A protein surface made largely of leucine, phenylalanine and methionine offers plenty of nonpolar area to bury, but few polar groups to hold a partner in register. The site considered here, on a bacterial C-methyltransferase domain-containing protein, is such a surface, mostly helical and interspersed with charged residues. A binder has to match its shape while accommodating those charges.

The target sequence is: MNSFMESLRDVERKVDHLLKAQRIVIFGASSGGLQALEMLNNLNKSPSFFTDNDQGKWEKYVNGIRVVPPTELKVIDPDVIIIGSKVYEDEMMEQLSSYGLRDRAYSLDFLELLLMGKFLSRLFEKLR

The starting design, a 64-residue minibinder, is: MNRLTEYDLDKLLTMLDVVERTDDPEMKDFYITGTRELLEEAKKQGVDPRAVERVERKLEEVEN

Modelled complex:
């Protein structure tokens, strides 16, 4: 089996882990966060919360989902955190690292690539 | 053996738009490699050469 097919299986495993997640939080309650919400909806998943550093958004709702302070993340203990901003991705990742949660974070680009990996896998299955 | 279609190739164009925006070189290489393998199979199966050419042009753009 070549290394490409092993990489394809790794992508499938990561998608499966995302599908099993019970508590998903989207970090960023603006346009990038809405992209993340759409991608999760395509997987029949819904986030439990948004979180955002903007205090003006706390305890408000975006598409029916509550926005919580980031300091609550340690108590919430989410299985998966989606970074809802390309512009602030590095800062948001560092902030999550300070909470001990960086290893649960997915960037927007990485999430989108995981979804495309399932499409690619299905094409190869079609040939076999 | 199932055949690749022009629809499958058009979906690869959409995928490559995402790949182009990716900053992870290993992930980029993964999708580029998979696309090349599928293009070779599409040529063997006789899929419309114009559809194959569109994907090849996009792939070259992604590789920079």
């Amino acid at each position: 089996m070549n290394s490409f097919m092993e990489s394809l299986r790794d992508v499938e495993r990561k998608v499966d882990h995302l599908l099993k997640a019970q508590r998903i939080v989207i970090f960023g309650a603006s346009s990038g966060g809405l992209q993340a919400l759409e991608m999760l909806n395509n997987l029949n998943k819904s986030p439990s919360f948004f979180t955002d550093n903007d205090q003006g958004k706390w305890e408000k709702y975006v598409n029916g989902i509550r926005v919580v302070p980031p300091t609550e993340l340690k108590v919430i203990d989410p299985d998966v955190i989606i970074i809802g901003s390309k512009v602030y991705e590095d800062e948001m990742m560092e902030q999550l690292s300070s909470y001990g949660l960086r290893d649960r974070a997915y960037s927007l680009d990485f999430l989108e690539l995981l979804l495309m990996g399932k499409f690619l896998s299905r094409l190869f299955e079609k040939l076999r | 053996m199932n055949r690749l279609t022009e629809y499958d190739l058009d979906k690869l164009l959409t995928m490559l738009d995402v790949v182009e925006r990716t900053d992870d070189p290993e992930m980029k290489d993964f999708y580029i490699t998979g696309t090349r393998e599928l293009l070779e199979e599409a040529k063997k199966q006789g899929v419309d050469p114009r559809a194959v050419e569109r994907v090849e042009r996009k792939l070259e753009e992604v590789e920079n």

All structures and outcomes here are predictions from a modelled interface, not measurements. At the start, the binder's first helix lies against the target from E112 to K126, while its second reaches across both that stretch and the target's F4, S7, L8 and V11. In each step, a script makes a few swaps in the incumbent, the best design so far. Residues belong to the binder unless marked as the target's.

## Step 1: N2S, K44E, A51V

N2 rests against target K126, whereas K44 and A51 have no lasting contact. Computed binding is essentially unchanged, and the starting design stays. S2 lets go of target K126, and E41 gains a salt bridge to target R128. The lost contact may be minor, or offset by the new one.

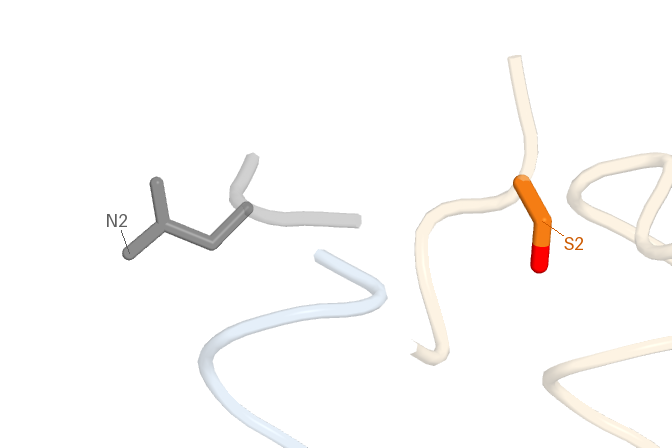
N2S, with the old binder laid onto the new pose, shows the old side chain in gray and the new in orange; target residues, blue in close-ups, are too distant to appear. Throughout, dashed lines are the polar contacts of just the one model drawn; the description keeps to bonds found in a majority of the models.

## Step 2: K11H, L12H, M27F

K11 and L12 cover target F119, L12 also meets target L123, and M27 lies on target F110 and L113. The variant is far inferior by the score and is discarded. No reliable placement emerges, so there are no contacts to explain the loss. Polar histidines may suit this patch poorly, or a rigid ring may not fit where methionine bends.

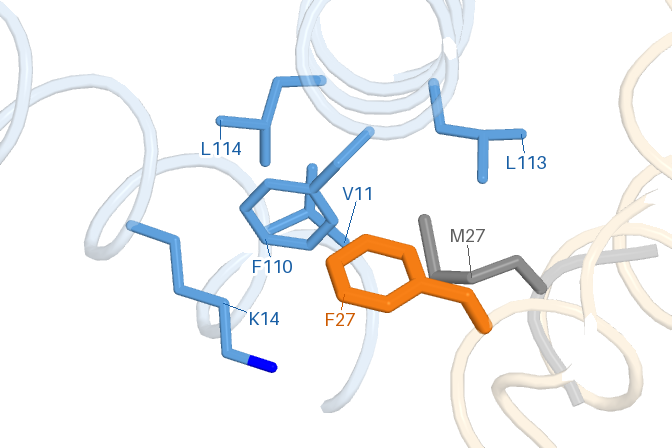
M27F is shown with target V11, K14, F110, L113 and L114.

## Step 3: R3P, D23K, E37I

R3 grazes target K126, D23 has no regular partner, and E37, in the second helix, lies against target F4 and F124. The modelled interaction gets stronger, and all three swaps enter the incumbent. I37 keeps both rings and adds target M1, while L38 reaches target L127. Replacing a carboxylate with hydrocarbon beside aromatic rings plausibly lowers the cost of shedding water, although this swap is not tested alone.

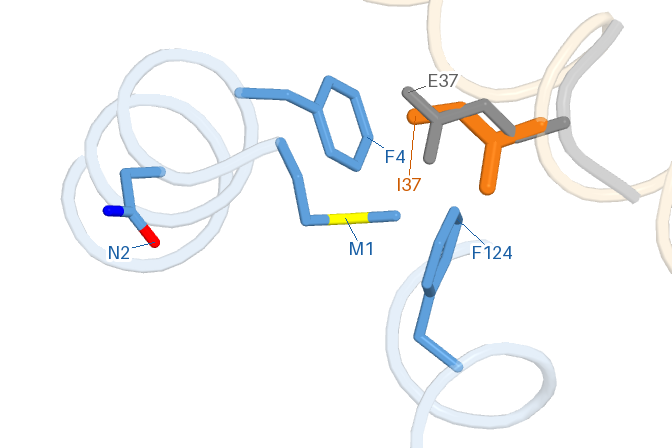
E37I is shown with target M1, N2, F4 and F124.

## Step 4: L4I, V19D, R21K

L4 touches target L127, V19 has no persistent contact, and R21 forms a salt bridge with target E112. Computed binding goes down sharply, so the incumbent stands. I4 retains its partner, but K21 loses the bridge and D19 brushes target L113. Lysine's shorter reach and an acid placed near a leucine could both contribute.

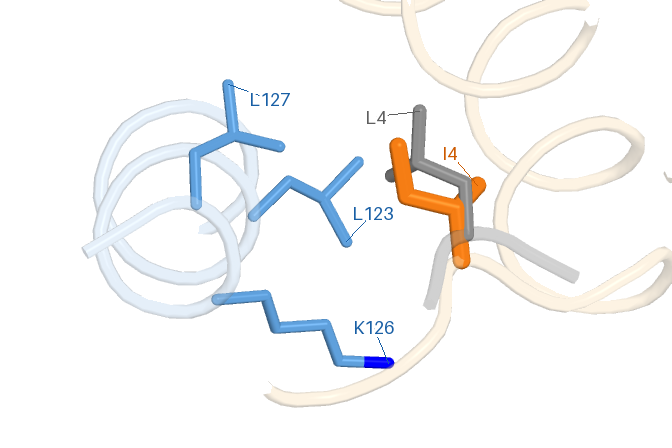
L4I appears beside target L123, K126 and L127.

## Step 5: Y31W, L38F

Y31 nestles among target L113, M116, G117 and L120, hydrogen bonding to the backbone of target L113 and G117. L38 meets target L123, F124 and L127. The modelled interaction gets much weaker, and the pair is dropped. The complex cannot be placed with confidence. Tryptophan lacks tyrosine's hydroxyl and both swaps add bulk, so lost hydrogen bonds and crowding are reasonable suspects.

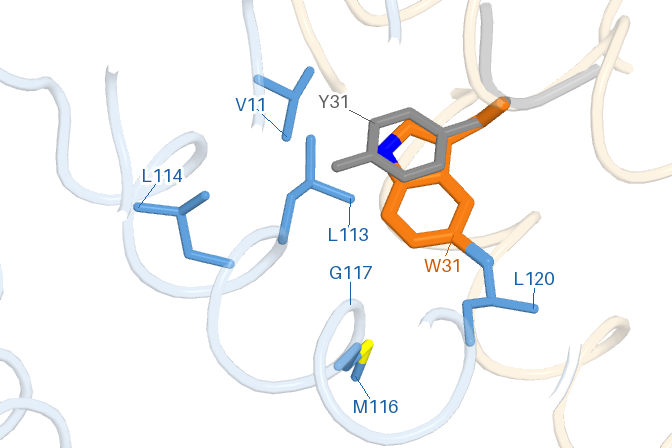
Y31W is drawn among target V11, L113, L114, M116, G117 and L120.

## Step 6: I37Q, L38I

I37 covers target M1, F4 and F124, and its neighbour L38 covers target L123, F124 and L127. This design is far inferior by the score and is set aside. I38 keeps the same partners, whereas Q37 holds only target F124. This fits a preference for a nonpolar side chain at 37, though isoleucine's branching close to the backbone may also cost something at 38.

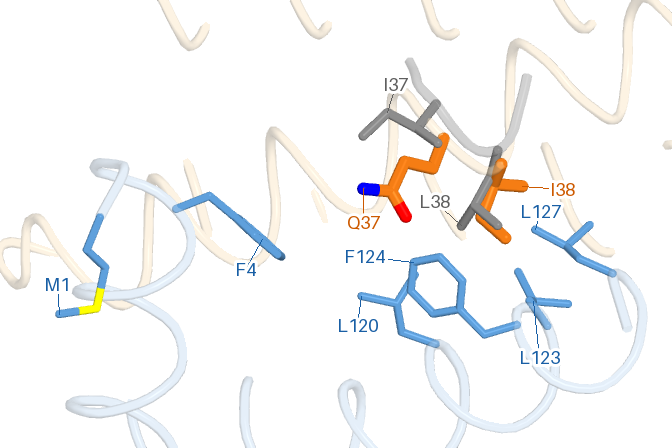
L38I and I37Q are shown with target M1, F4, L120, L123, F124 and L127.

## Step 7: D29K, F30V, I32A

Of these second-helix residues, only F30 engages the target, spreading over its F4, S7, L8, V11 and L120. Computed binding stays about level, and the incumbent remains. V30 touches just target S7, but M27 gains target V11, P3 forms a backbone hydrogen bond to target K126, and R21 pairs with target D109. The large ring seems dispensable, perhaps because other contacts compensate.

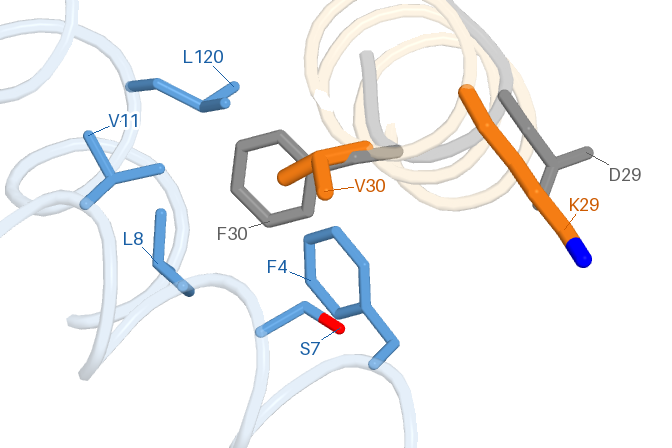
F30V and D29K appear with target F4, S7, L8, V11 and L120.

## Step 8: T5A, R21Y, K23N

T5 skims target K126, R21 pairs with target E112, and K23 has no stable contact. The modelled interaction gets weaker, and nothing is kept. None of the new side chains holds on to the target. Since tyrosine cannot replace arginine's charge, the missing salt bridge is the likeliest cause.

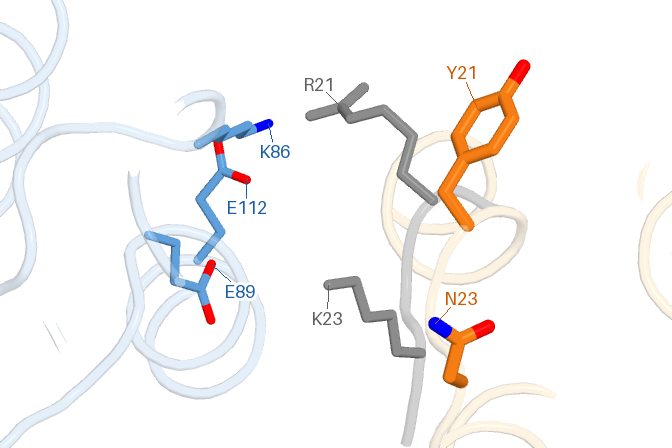
R21Y and K23N are drawn with target K86, E89 and E112.

## Step 9: R21H, F30Y, Y31H

R21 supplies the bridge to target E112, F30 covers the patch around target L8, and Y31 bonds to the target backbone. Computed binding goes down steeply, leaving the incumbent in place. Y30 keeps most of its patch, but H21 loses the bridge. H31 still bonds to target L113 while giving up target M116 and G117, suggesting that histidine is too short to stand in for tyrosine. Either loss could matter.

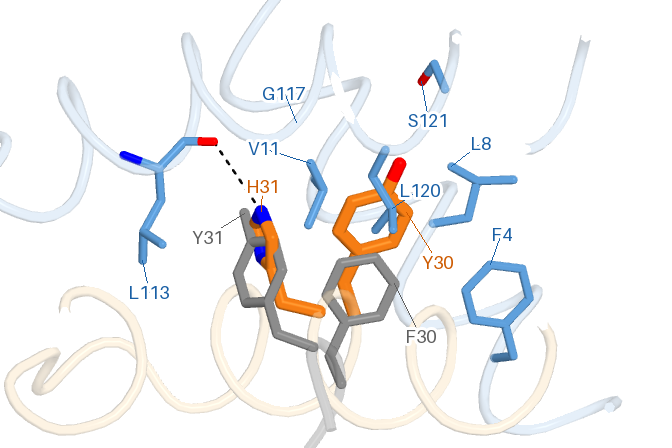
F30Y and Y31H are shown with target F4, L8, V11, L113, G117 and L120.

## Step 10: P3Y, F30V

P3, in the opening loop, lightly touches target K126, and F30 spans target F4, S7, L8, V11 and L120. The variant is superior by the score and becomes the incumbent. Y3 makes a backbone hydrogen bond to target K126. V30 retains only target S7, while M27 and Y31 both gain target V11.

A smaller residue at 30 may let its neighbours settle closer, and removing proline may free the loop. Neither swap can take sole credit: F30V brings no net gain in step 7, where a backbone bond forms even with proline.

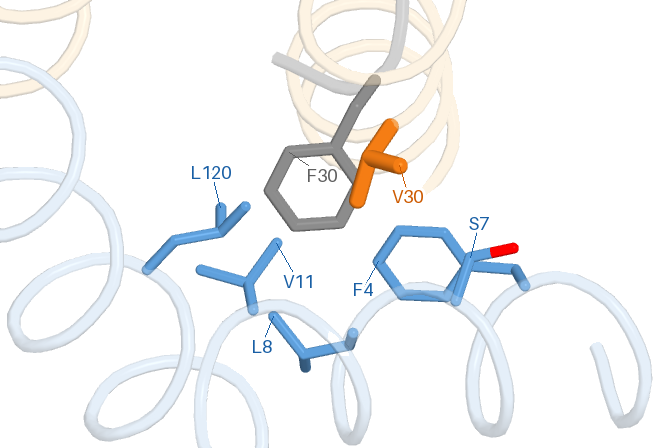
F30V is drawn beside target F4, S7, L8, V11 and L120.

## Step 11: E26S, D29F

Both acids sit early in the second helix, without sustained target contact. Computed binding goes down, and both acids stay. S26 hydrogen bonds to target D10, and F29 lies on target S3, F4 and S7. However, Y31 loses target V11 and M116, and Y3 loses its backbone bond. The new contacts at the rim appear to come at the expense of established ones.

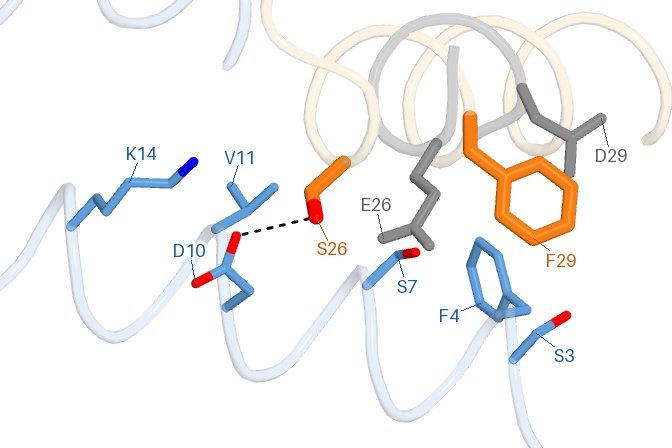
E26S and D29F appear with target S3, F4, S7, D10, V11 and K14.

## Step 12: T14K, D29F

Neither T14, in the first helix, nor D29 regularly touches the target. The result is far inferior by the score and is rejected. K14 only grazes target M116, and F29 again finds target S3, F4 and S7. Y31 loses the same packing as before, and M15 parts from target L120. The added ring may be pulling the binder off its seat.

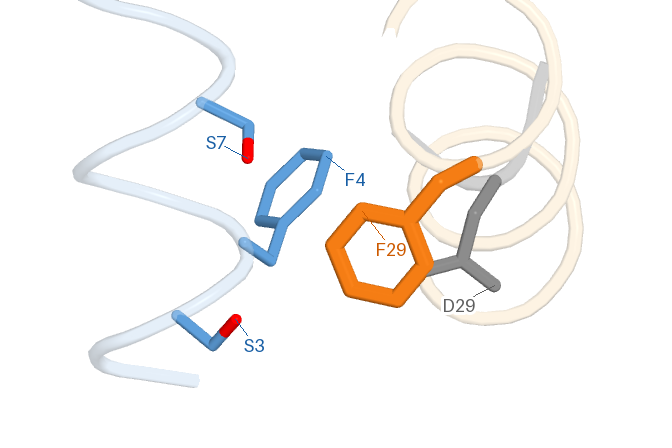
D29F is shown beside target S3, F4 and S7.

## Step 13: T22V, D29F, R54A

T22, in the loop between the first two helices, rests on target L113, while D29 and the third-helix R54 lack steady partners. The modelled interaction gets far weaker, and the incumbent holds. V22 merely skims target D109 and L113, and F29 meets target F4 and S7. Y31 loses target M116 and its hydrogen bond to target L113, again suggesting a disturbed centre.

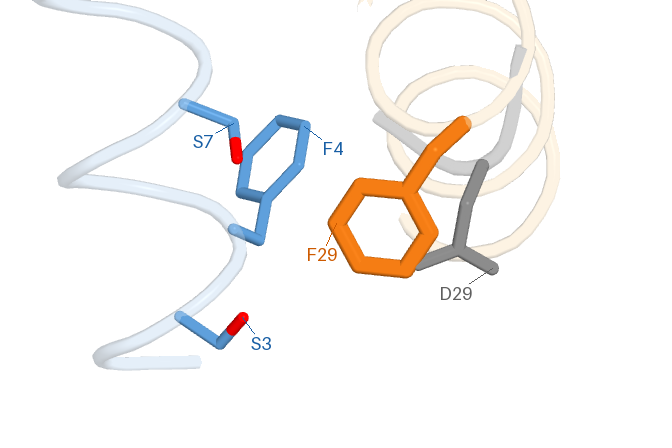
Target S3, F4 and S7 are drawn around D29F.

## Step 14: M15F, G34D, I37K

M15 lies on target M116 and L120, G34 is just within reach of target F4 and F124, and I37 covers those rings and target M1. Computed binding goes down, so the swaps are dropped. F15 keeps target M116 but trades target L120 for L115 and F119. D34 and K37 each touch only target F124. Charges against this nonpolar patch are probably costly, though the change at 15 may share the blame.

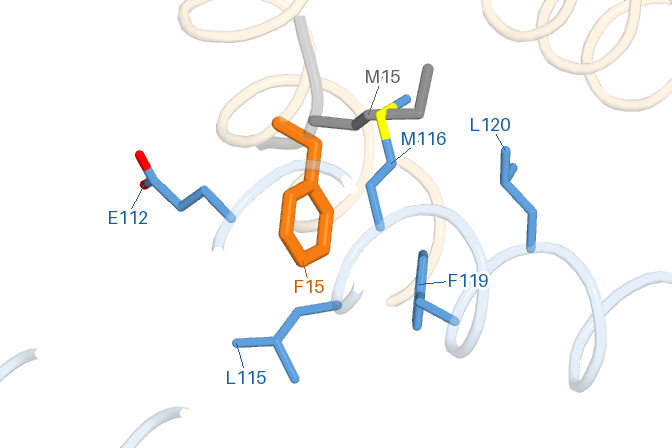
M15F appears with target E112, L115, M116, F119 and L120.

## Step 15: N2S, L38E

N2 now lies against target K126 with a hydrogen bond between their backbones, and L38 contacts target L123 and F124. The variant is comparable by the score, and the incumbent is retained. The binder shifts, with E38 lying on target F119 and forming a salt bridge to target R122, while the opening loop loses contacts with target K126 and L127. New charge pairs, including K23 with target D90, may balance those losses.

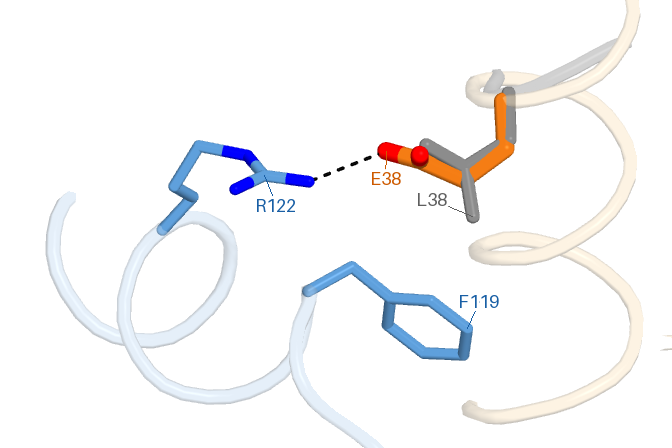
L38E is shown with target F119 and R122, the old binder laid onto the new pose.

## Step 16: T22V, D29F

T22 contacts target L113 and D29 has no settled partner, as in step 13, but here R54 is left alone. Computed binding again goes down sharply, so that loss does not require R54A, and the pair is rejected. V22 keeps target L113, and F29 meets target F4 and S7. M15 loses target L120 and Y31 loses target V11 and M116, consistent with F29 unsettling the central packing, although V22 may add to the harm.

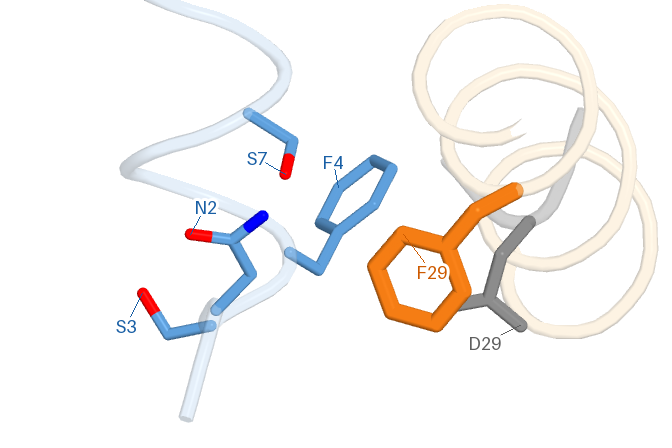
D29F is drawn with target N2, S3, F4 and S7.

## Step 17: D8E, M15H, L38T

D8 touches target L123 and pairs with target K126. M15 covers target M116 and L120, and L38 covers target L123 and F124. The modelled interaction gets much weaker, and no swap is carried forward. E8 preserves the salt bridge, but H15 loses target L120 and T38 loses target F124. Thinner nonpolar coverage is a likely explanation, along with N2's release of target K126.

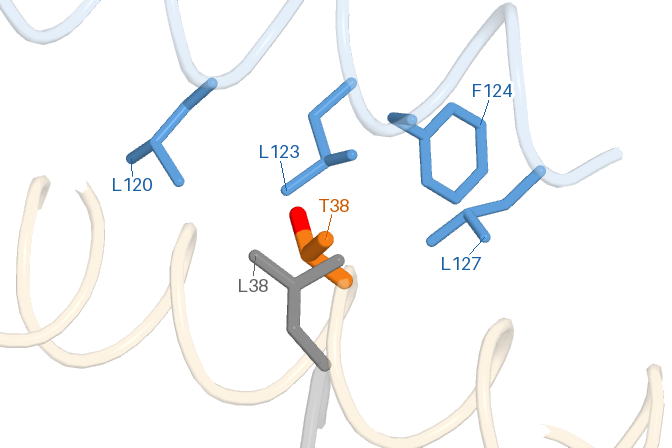
L38T appears beside target L120, L123, F124 and L127.

## Step 18: V19L, V30A, E41I

V19 brushes target L113, V30 sits on target S7, and E41 lies against target L127. The design is far inferior by the score and is not kept. L19 and I41 behave much like their predecessors, while A30 scarcely reaches target F4 and S7, and M27 loses target V11. Alanine may be too small, but these modest changes do not fully explain so large a drop.

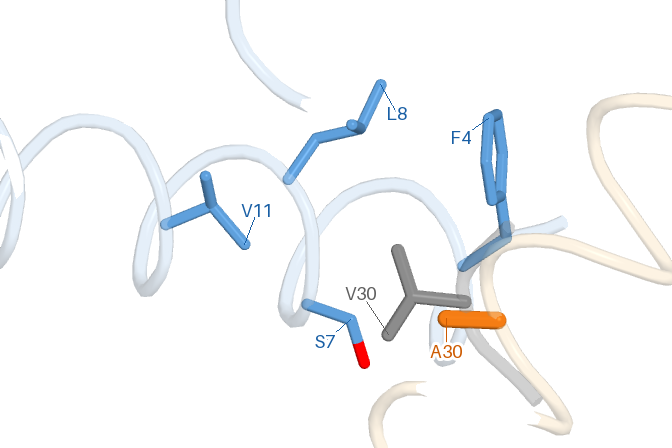
V30A is shown with target F4, S7, L8 and V11.

## Step 19: Y3L, R21T, L38F

Y3 makes its backbone bond to target K126, R21 pairs with target E112 despite the nearby positive charge of target K86, and L38 touches target L123 and F124. Computed binding goes down a long way, and the incumbent stays. L3 and F38 both reach target L127, yet T21 loses the salt bridge, and positions 2 and 3 lose their bonds to target K126. The extra nonpolar contact apparently cannot replace these polar links.

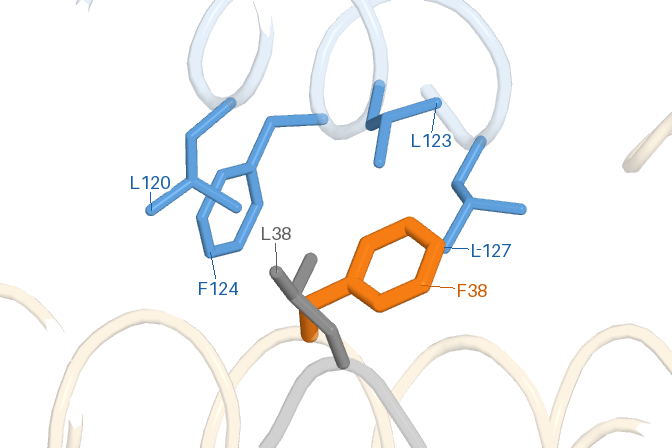
L38F is drawn with target L120, L123, F124 and L127.

## The resulting design

The best design is the incumbent from step 10, far superior by the score to the start. Its net swaps are R3Y, D23K, F30V and E37I.

Its sequence is: MNYLTEYDLDKLLTMLDVVERTKDPEMKDVYITGTRILLEEAKKQGVDPRAVERVERKLEEVEN

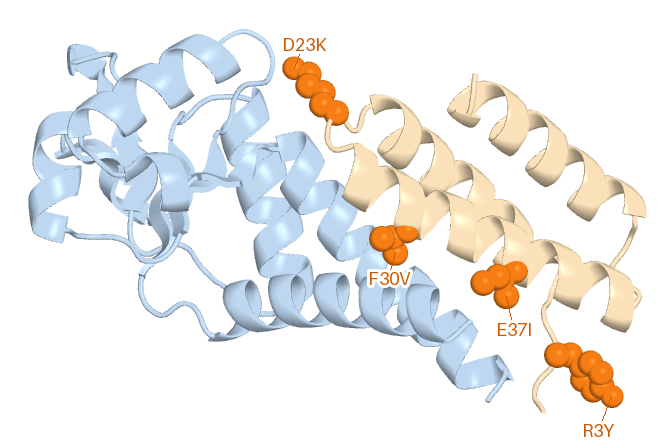
The whole final complex shows the target in pale blue and the binder in pale orange, with side chains that differ from the start as orange spheres.

## What this target wants

The predictions favor a continuous nonpolar face. On the first helix, L12, M15 and V18 cover target L113, M116, F119, L120 and L123. On the second, M27 meets target V11, F110 and L113, I37 covers target M1, F4 and F124, and L38 meets target L123 and F124. At the centre, tyrosine at 31 combines ring packing with hydrogen bonds to the target backbone, and a modest valine suffices beside it at 30. Leucine is the safest choice at 38, although a design with glutamate there holds level in a shifted pose.

Around this face, the predictions favor polar links: arginine at 21 for target E112, an acid at 8 for target K126, and an opening loop able to form backbone hydrogen bonds with that same lysine.

Because swaps come in groups, the cautions are inferences. The predictions argue against replacing Y31 or R21, putting polar side chains at 12, 15 or 37, and shrinking 30 to alanine. They also disfavor phenylalanine at 29: every design carrying it gains contacts at the rim, loses the packing of Y31 against target M116, and has lower computed binding.